An antibody Fv against a bacterial nucleotidyltransferase

A tyrosine on one helix of this bacterial nucleotidyltransferase sat among residues from all three heavy-chain (VH) binding loops of the starting antibody. The light chain (VL) covered neighboring strands and loops, where charged and hydrophobic side chains mingled. All structures here were computed, and every verdict on binding is a prediction from a modelled interface, not a measurement.

Target sequence: MTDTIRNKKQIIELLKQNDQKIKSFGVSKIGLFGSFVKNIQNKNSDIDLIVEFEEGEKSYSKFINLAFFLEELLGRKVDLLTDKSLSPHLGHYILNETEYVPL

Starting antibody: VH: EVQLVQSGRGLVRPGGSLRLSCAASGFSFDDPLMSWVRQGPGMGLEWVSTIYNDGRRTYYVDSVKGRFTISRDNSKDTLFLHMTSLRAEDTAVYYCAKTDFGDFGDFAFASWGQGTLVTVSS VL: DIVMTQSPSTLSASVGDRVTITCRASQSISFRLAWYQQKPGKAPKLLMYKTSTLQTGVPSRFSGSGSGTEFTLTISSLQTDDFATYYCQKPHYTGSTFGPGTKVEIK

Modelled complex:
Amino acid sequence: MTDTIRNKKQIIELLKQNDQKIKSFGVSKIGLFGSFVKNIQNKNSDIDLIVEFEEGEKSYSKFINLAFFLEELLGRKVDLLTDKSLSPHLGHYILNETEYVPL
Amino acid sequence: EVQLVQSGRGLVRPGGSLRLSCAASGFSFDDPLMSWVRQGPGMGLEWVSTIYNDGRRTYYVDSVKGRFTISRDNSKDTLFLHMTSLRAEDTAVYYCAKTDFGDFGDFAFASWGQGTLVTVSS
Amino acid sequence: DIVMTQSPSTLSASVGDRVTITCRASQSISFRLAWYQQKPGKAPKLLMYKTSTLQTGVPSRFSGSGSGTEFTLTISSLQTDDFATYYCQKPHYTGSTFGPGTKVEIK
Repeated sequence: MTDTIRNKKQIIELLKQNDQKIKSFGVSKIGLFGSFVKNIQNKNSDIDLIVEFEEGEKSYSKFINLAFFLEELLGRKVDLLTDKSLSPHLGHYILNETEYVPL
Repeated sequence: EVQLVQSGRGLVRPGGSLRLSCAASGFSFDDPLMSWVRQGPGMGLEWVSTIYNDGRRTYYVDSVKGRFTISRDNSKDTLFLHMTSLRAEDTAVYYCAKTDFGDFGDFAFASWGQGTLVTVSS
Repeated sequence: DIVMTQSPSTLSASVGDRVTITCRASQSISFRLAWYQQKPGKAPKLLMYKTSTLQTGVPSRFSGSGSGTEFTLTISSLQTDDFATYYCQKPHYTGSTFGPGTKVEIK
């Protein structure tokens, strides 16, 4: 097992390569934000991801299984949000910095 | 209304074992993640363990790995913590807690049990 | 792993004072930060989550703010019911981390 993720380019590439699997969880959009998008991450940084689900596809089981899949794929702890979970105060700032991956 | 009712206090010697229980009501027990959080005398809160809604995936703080086992019985709406090889440092009030999942992304502990004092002493 | 710290560890204040408690994360986290109040002999009580969203029944004198690595809990006008210990938390579905607590005492 090797140390694999150091920057946002590596994250975006892995997400693109697995776009069909990610869609199978009912996801319509996935984006990266936080330390990796700002290039201030370190070896202990969690990967911050935000997802939107297709209409009628959101379920707790799909959300948690997606989080586990992403942690396995990326080899790091993932802080997974939905667009609906954003705070009214801070949501704007997170969305403005988010880099979405085409699915 | 959400209620988490815990088992009564325990007194054990070092190296001993104890099983805590937390009986739940007022919500669909098989939906949320359930957790144990402990607080030593005069100390802050320390997360101990989390168990997923299906009872299969479990996580522990490093200091209890291999000694504590979290489990849940969704047919009886009950959460358990089986503690073995107990040490003086495990002396604490143990709280069960549940998350409140309005919109999937918030794992704060909205509801807490009353606490169970566990004393590990000679 | 994320380490949470709080400052101050203890704060003395009078009824009516504006009180501010700071929580810091060892690395940047999103807005998913919770605050709890605990009185002696009682279970903790969730005050707010997502940095600034008040839990149902929490008085409006409590507010939260912050982003990245630094978060604050503010009590705009301290009441007798507010003398307690306050904990921040970074919640996560694989485990949680609490700050060490800030005790608010009567002056």

Numbering runs sequentially along each chain, not by an antibody convention. Antibody residues carry VH or VL; all others, including that tyrosine, Y60, are the target's. Each variant was made from the best design so far, the parent, and compared with it.

The first variant combined VH F101H and VH F104L in CDR-H3. VH F101 had rested on target Y60, and VH F104 on K58, S59, Y60 and F63. Predicted affinity was about unchanged, so the parent stayed. The histidine made no steady contact, but the leucine kept most of the old partners and reached F53 and T82, perhaps compensating.

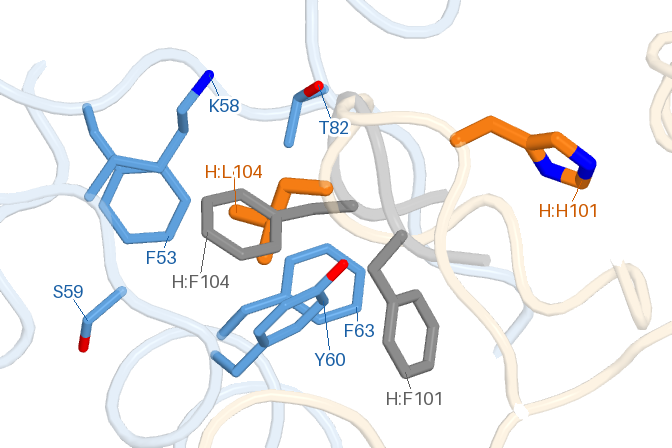
VH F101H and VH F104L with target K58, Y60 and F63, showing old side chains in gray, new ones in orange and target residues in blue. These views use one predicted model apiece and draw its polar contacts as dashes; the text follows the consensus of the predictions, so the two can differ.

VL F31L came with VL H92F. In CDR-L1, VL F31 had covered target L81, S85, L86, S87, L90 and I94; in CDR-L3, VL H92 had touched K77 and hydrogen-bonded to the V78 backbone. The pair was predicted to be harmless, though no improvement, and was not kept. The leucine held only L90 and I94, while the new phenylalanine lay along K77, V78 and D79, possibly trading one patch of packing for another.

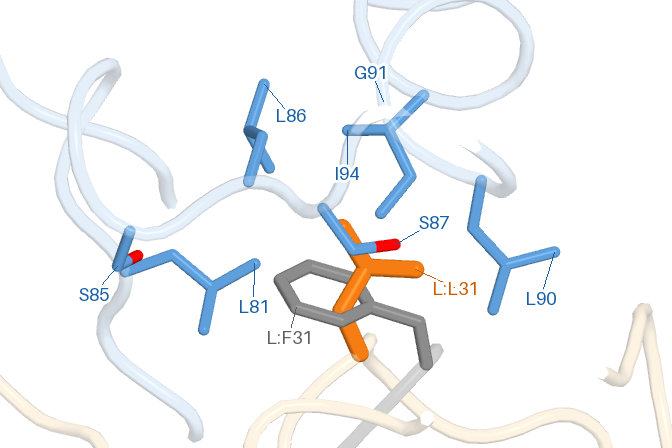
VL F31L beside target L81, L86, L90 and I94.

VH F101H returned alongside VH D106I, altering the ring on target Y60 and a CDR-H3 aspartate with no steady contact. This variant came out far ahead in the prediction and became the parent. The histidine sat on Y60, and the isoleucine only grazed L81 and S85. Elsewhere, the VH F104 backbone gained a hydrogen bond to S85, and salt bridges joined VL D1 to K77 and VL R32 to D48. Removing a charge near a hydrophobic surface may have let the loop settle, but neither change was tested alone.

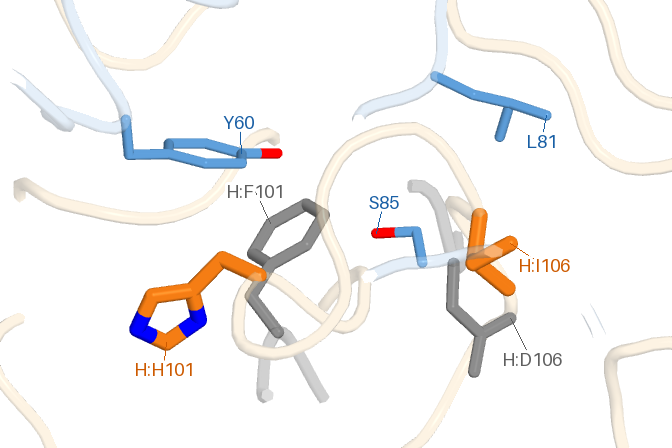
VH F101H and VH D106I with target Y60, L81 and S85.

Next came VH R57L, VL F31I and VL K90H. VH R57, in CDR-H2, had hydrogen-bonded to target N65 and leaned on F68. VL F31 had covered the patch around L81, and VL K90, in CDR-L3, had formed a salt bridge with D79. Predicted affinity was far lower, and the variant was dropped. No reliable bound arrangement emerged, so there were no contacts to interpret. Disturbing several separate anchors at once may have been too much.

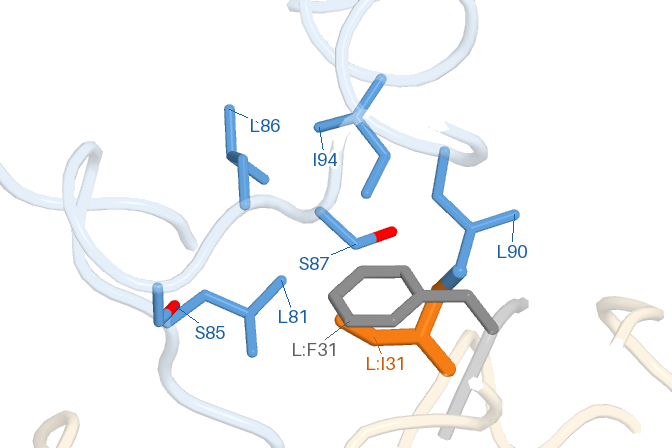
VL F31I with target L81, L86, L90 and I94.

VL R32L replaced a CDR-L1 arginine that had paired with target D48, hydrogen-bonded to the D79 backbone and lain against D79 and L81. The change was predicted to be harmful and was set aside. Leucine kept the packing but could make neither polar bond, which probably left this parent's contact with the acidic patch too weak.

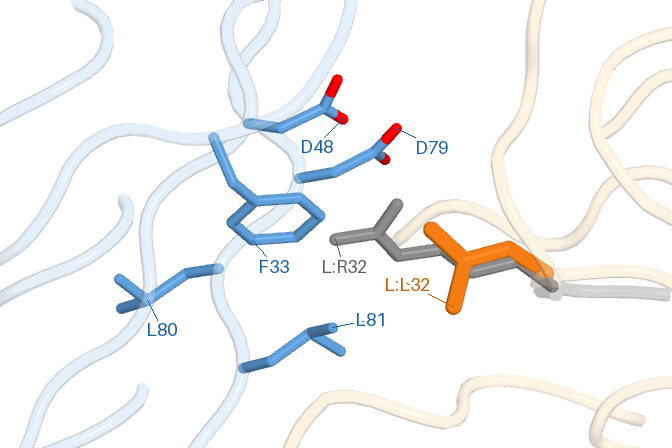
VL R32L near target D48, D79 and L81.

VL G95Y put a large ring on a CDR-L3 glycine that had no steady contact. It came out behind in the prediction, and the parent stood. The tyrosine lay against target K77, while around Y60, VH H101 lost contact and VH T99 and VH F107 gained it. These contacts do not readily explain the decline.

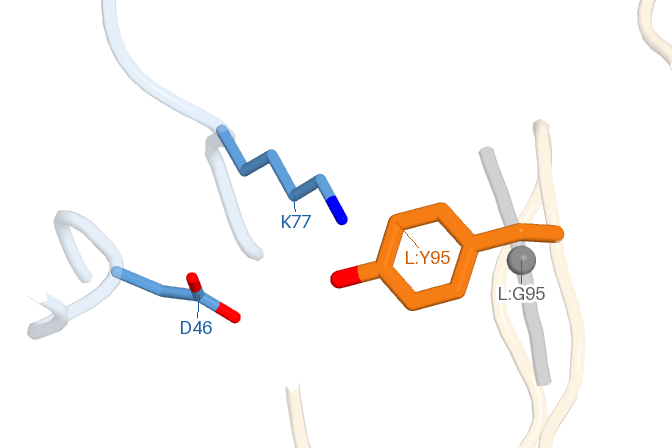
VL G95Y with target D46 and K77.

VH L33T and VH N53D altered a CDR-H1 leucine touching target Y60 and I64 and a CDR-H2 asparagine hydrogen-bonded to S61. Predicted affinity fell, and both were discarded. The threonine merely brushed Y60, and the aspartate scarcely reached S61. Lost hydrophobic cover, the lost hydrogen bond or both could account for this.

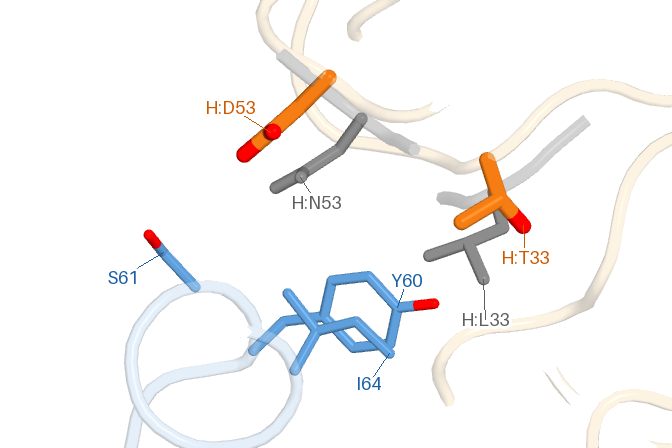
VH L33T and VH N53D beside target Y60, S61 and I64.

In CDR-L2, VL T53Y enlarged a residue that had only skimmed target P88. The prediction put this variant behind, so it was not retained. The ring reached S87 and P88, but the distant salt bridge between VL D1 and K77 disappeared. Extra bulk at the rim may have shifted the antibody.

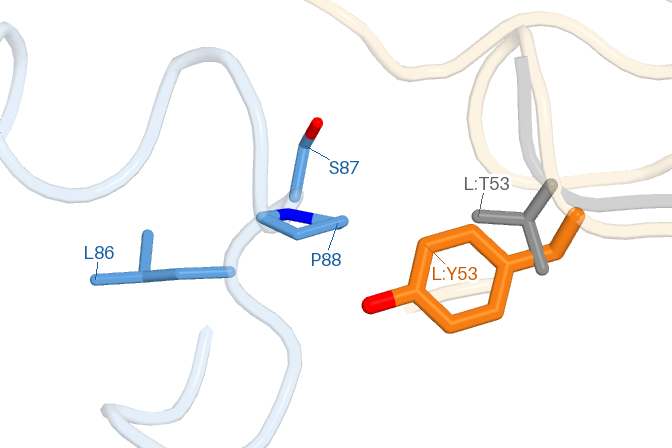
VL T53Y with target L86, S87 and P88.

Another variant joined VH R57I, VL F31L and VL T94M. The arginine had engaged target N65 and F68, the phenylalanine L81, L86, S87 and I94, and the CDR-L3 threonine had grazed E71 and K77. Together the changes were predicted to be harmful, and none was kept. The isoleucine retained F68 without the N65 bond, the leucine touched S87, L90 and I94, and the methionine reached F68 and E71. The VH F104 backbone also lost its bond to S85, so the new packing perhaps failed to repay the polar losses.

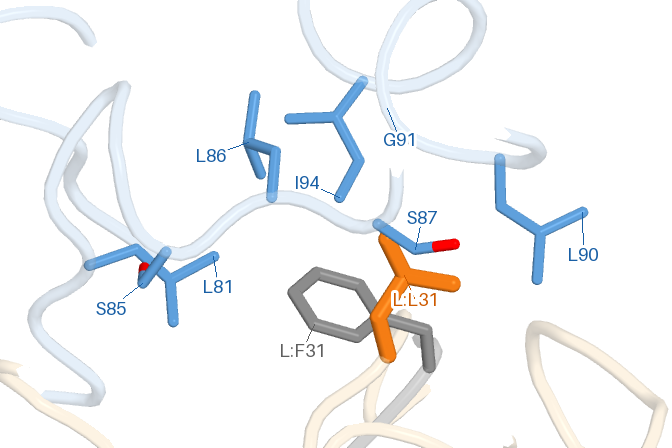
VL F31L with target L81, S87, L90 and I94.

VH H101Y and VL F31M exchanged the histidine on target Y60 and the phenylalanine over the L81 patch. This pair came out far behind in the prediction and was dropped. The tyrosine still met Y60, and the methionine reached L90 but missed L81. Bonds from VL D1 to K77 and from VL R32 to the D79 backbone vanished, though these modest differences hardly explain so large a fall.

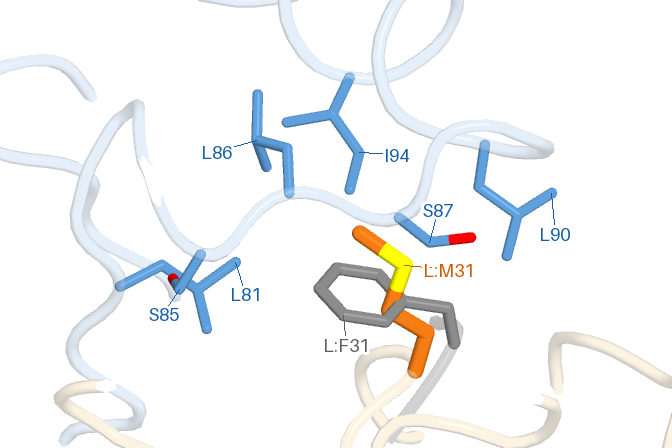
VL F31M beside target L81, L86, L90 and I94.

VH F104R and VH G105E placed opposite charges in CDR-H3. The phenylalanine had nestled among target K58, S59, Y60, F63 and T82, while the glycine had just brushed F63, L80 and L81. Predicted affinity dropped sharply, leaving the parent in place. The arginine found no steady partner, although the glutamate touched F63 and hydrogen-bonded to T82. VL R32 also lost its hold on D48 and D79. Charged groups probably suited this largely hydrophobic pocket poorly.

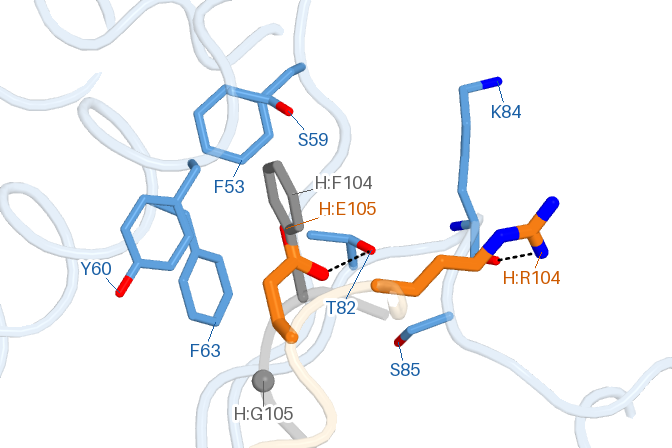
VH F104R and VH G105E with target Y60, F63 and T82.

VL S30I, VL Y93F and VL G95Y were then combined. The CDR-L1 serine had grazed target F33 and I94, the CDR-L3 tyrosine had touched A67 and hydrogen-bonded to the V78 backbone, and the glycine had no steady partner. Predicted affinity was higher, and this became the parent. The isoleucine settled against F33, D48 and I94, the phenylalanine against A67, F68 and E71, and the new tyrosine against K77. Broader nonpolar contact plausibly helped. Since VL G95Y alone had fallen behind, the gain seemed to need one or both companions.

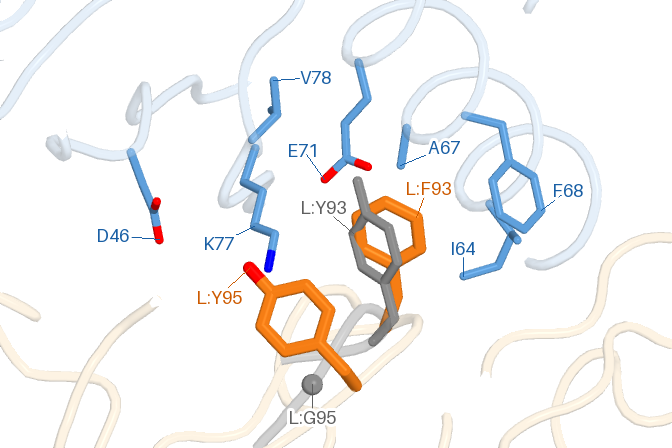
VL Y93F and VL G95Y with target A67, F68, E71 and K77.

VL R32L was tried on this parent, where the arginine formed salt bridges with target D48 and D79, bonded to the D79 backbone and touched L81. This time the change was predicted to be helpful, and it was carried forward. The leucine simply lay against D79, so its contacts do not explain the reversal. Possibly, with VL I30 now covering D48, the arginine's bonds no longer repaid the cost of stripping water from its charge.

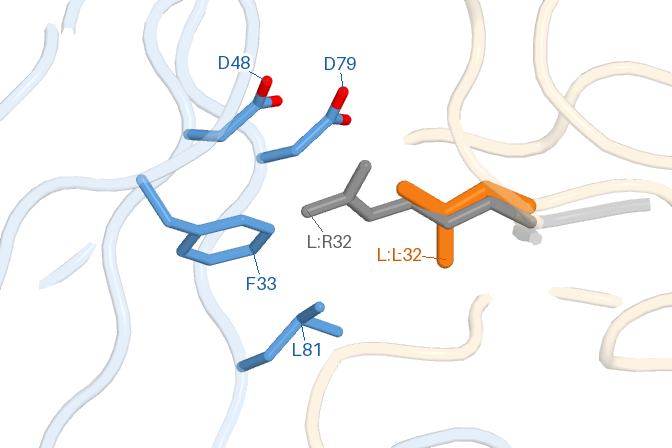
VL R32L near target F33, D48, D79 and L81.

VH L33S, VH G105Y and VL F31V followed. The leucine had lightly touched target I64 and F68, the glycine had skimmed F63, L80 and L81, and the phenylalanine had spanned the patch from L81 to I94. The prediction placed this variant far behind, and it was discarded. The serine's backbone bonded to Y60 and the tyrosine met F63, K84 and S85, but the valine scarcely reached D79 and L81. VH F104 lost T82 and its bond to S85. An uncovered hydrophobic patch and a crowded CDR-H3 were both plausible causes.

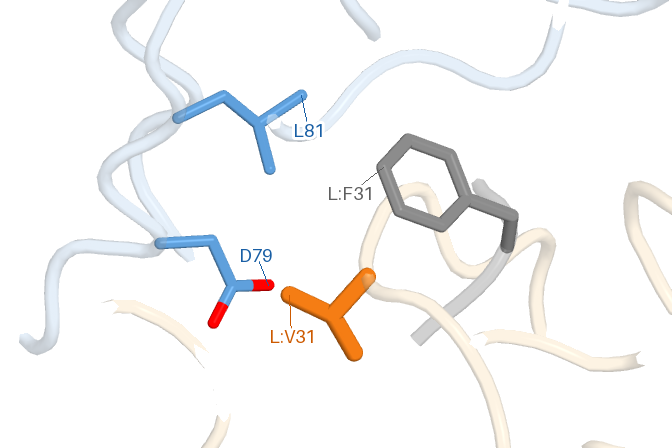
VL F31V with target D79 and L81, the old antibody superimposed on the new pose.

VH F104L alone replaced the ring held among target K58, S59, Y60, F63 and T82, whose backbone bonded to S85. Predicted affinity was much lower, and the parent remained. The leucine kept only F63. It had been tolerated alongside VH F101H in the starting antibody, so the loop's later arrangement apparently depended more on the ring.

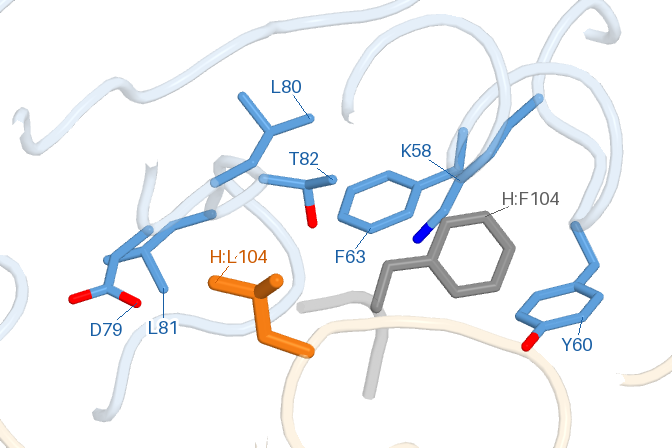
VH F104L with target K58, Y60, F63 and T82.

The best design overall carried VH F101H and VH D106I with VL S30I, VL R32L, VL Y93F and VL G95Y. It came out far ahead of the start in the prediction, with a confidently modelled interface.

Final antibody: VH: EVQLVQSGRGLVRPGGSLRLSCAASGFSFDDPLMSWVRQGPGMGLEWVSTIYNDGRRTYYVDSVKGRFTISRDNSKDTLFLHMTSLRAEDTAVYYCAKTDHGDFGIFAFASWGQGTLVTVSS VL: DIVMTQSPSTLSASVGDRVTITCRASQSIIFLLAWYQQKPGKAPKLLMYKTSTLQTGVPSRFSGSGSGTEFTLTISSLQTDDFATYYCQKPHFTYSTFGPGTKVEIK

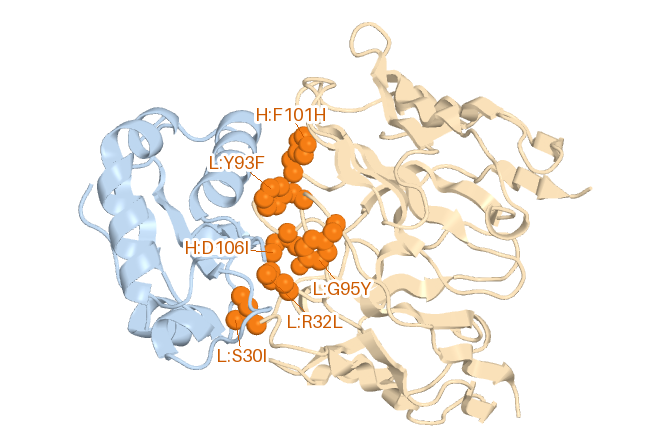
The whole final complex, with the target pale blue, the antibody pale orange and side chains that differ from the start as orange spheres.

For this target, the predictions favored hydrophobic anchors bordered by polar bonds. The clearest anchor was phenylalanine at VH 104, against target Y60 and F63, with histidine at VH 101 and glycine at VH 105 nearby and isoleucine at VH 106. Phenylalanine at VL 31 covered L81, L86, L90 and I94; no variant replacing it came out ahead, though it was never changed alone. Nonpolar side chains at VL 30 and VL 93 appeared to suit F33 and the helix around F68. The modelled interface also retained VH R57 bonded to N65 and VL K90 paired with D79.

The predictions disfavored charges at VH 104 and 105 together, a smaller side chain at VH 104 in the improved design, and a bulky ring at VL 53. They favored leucine at VL 32 and tyrosine at VL 95 only in the company of the other light-chain changes.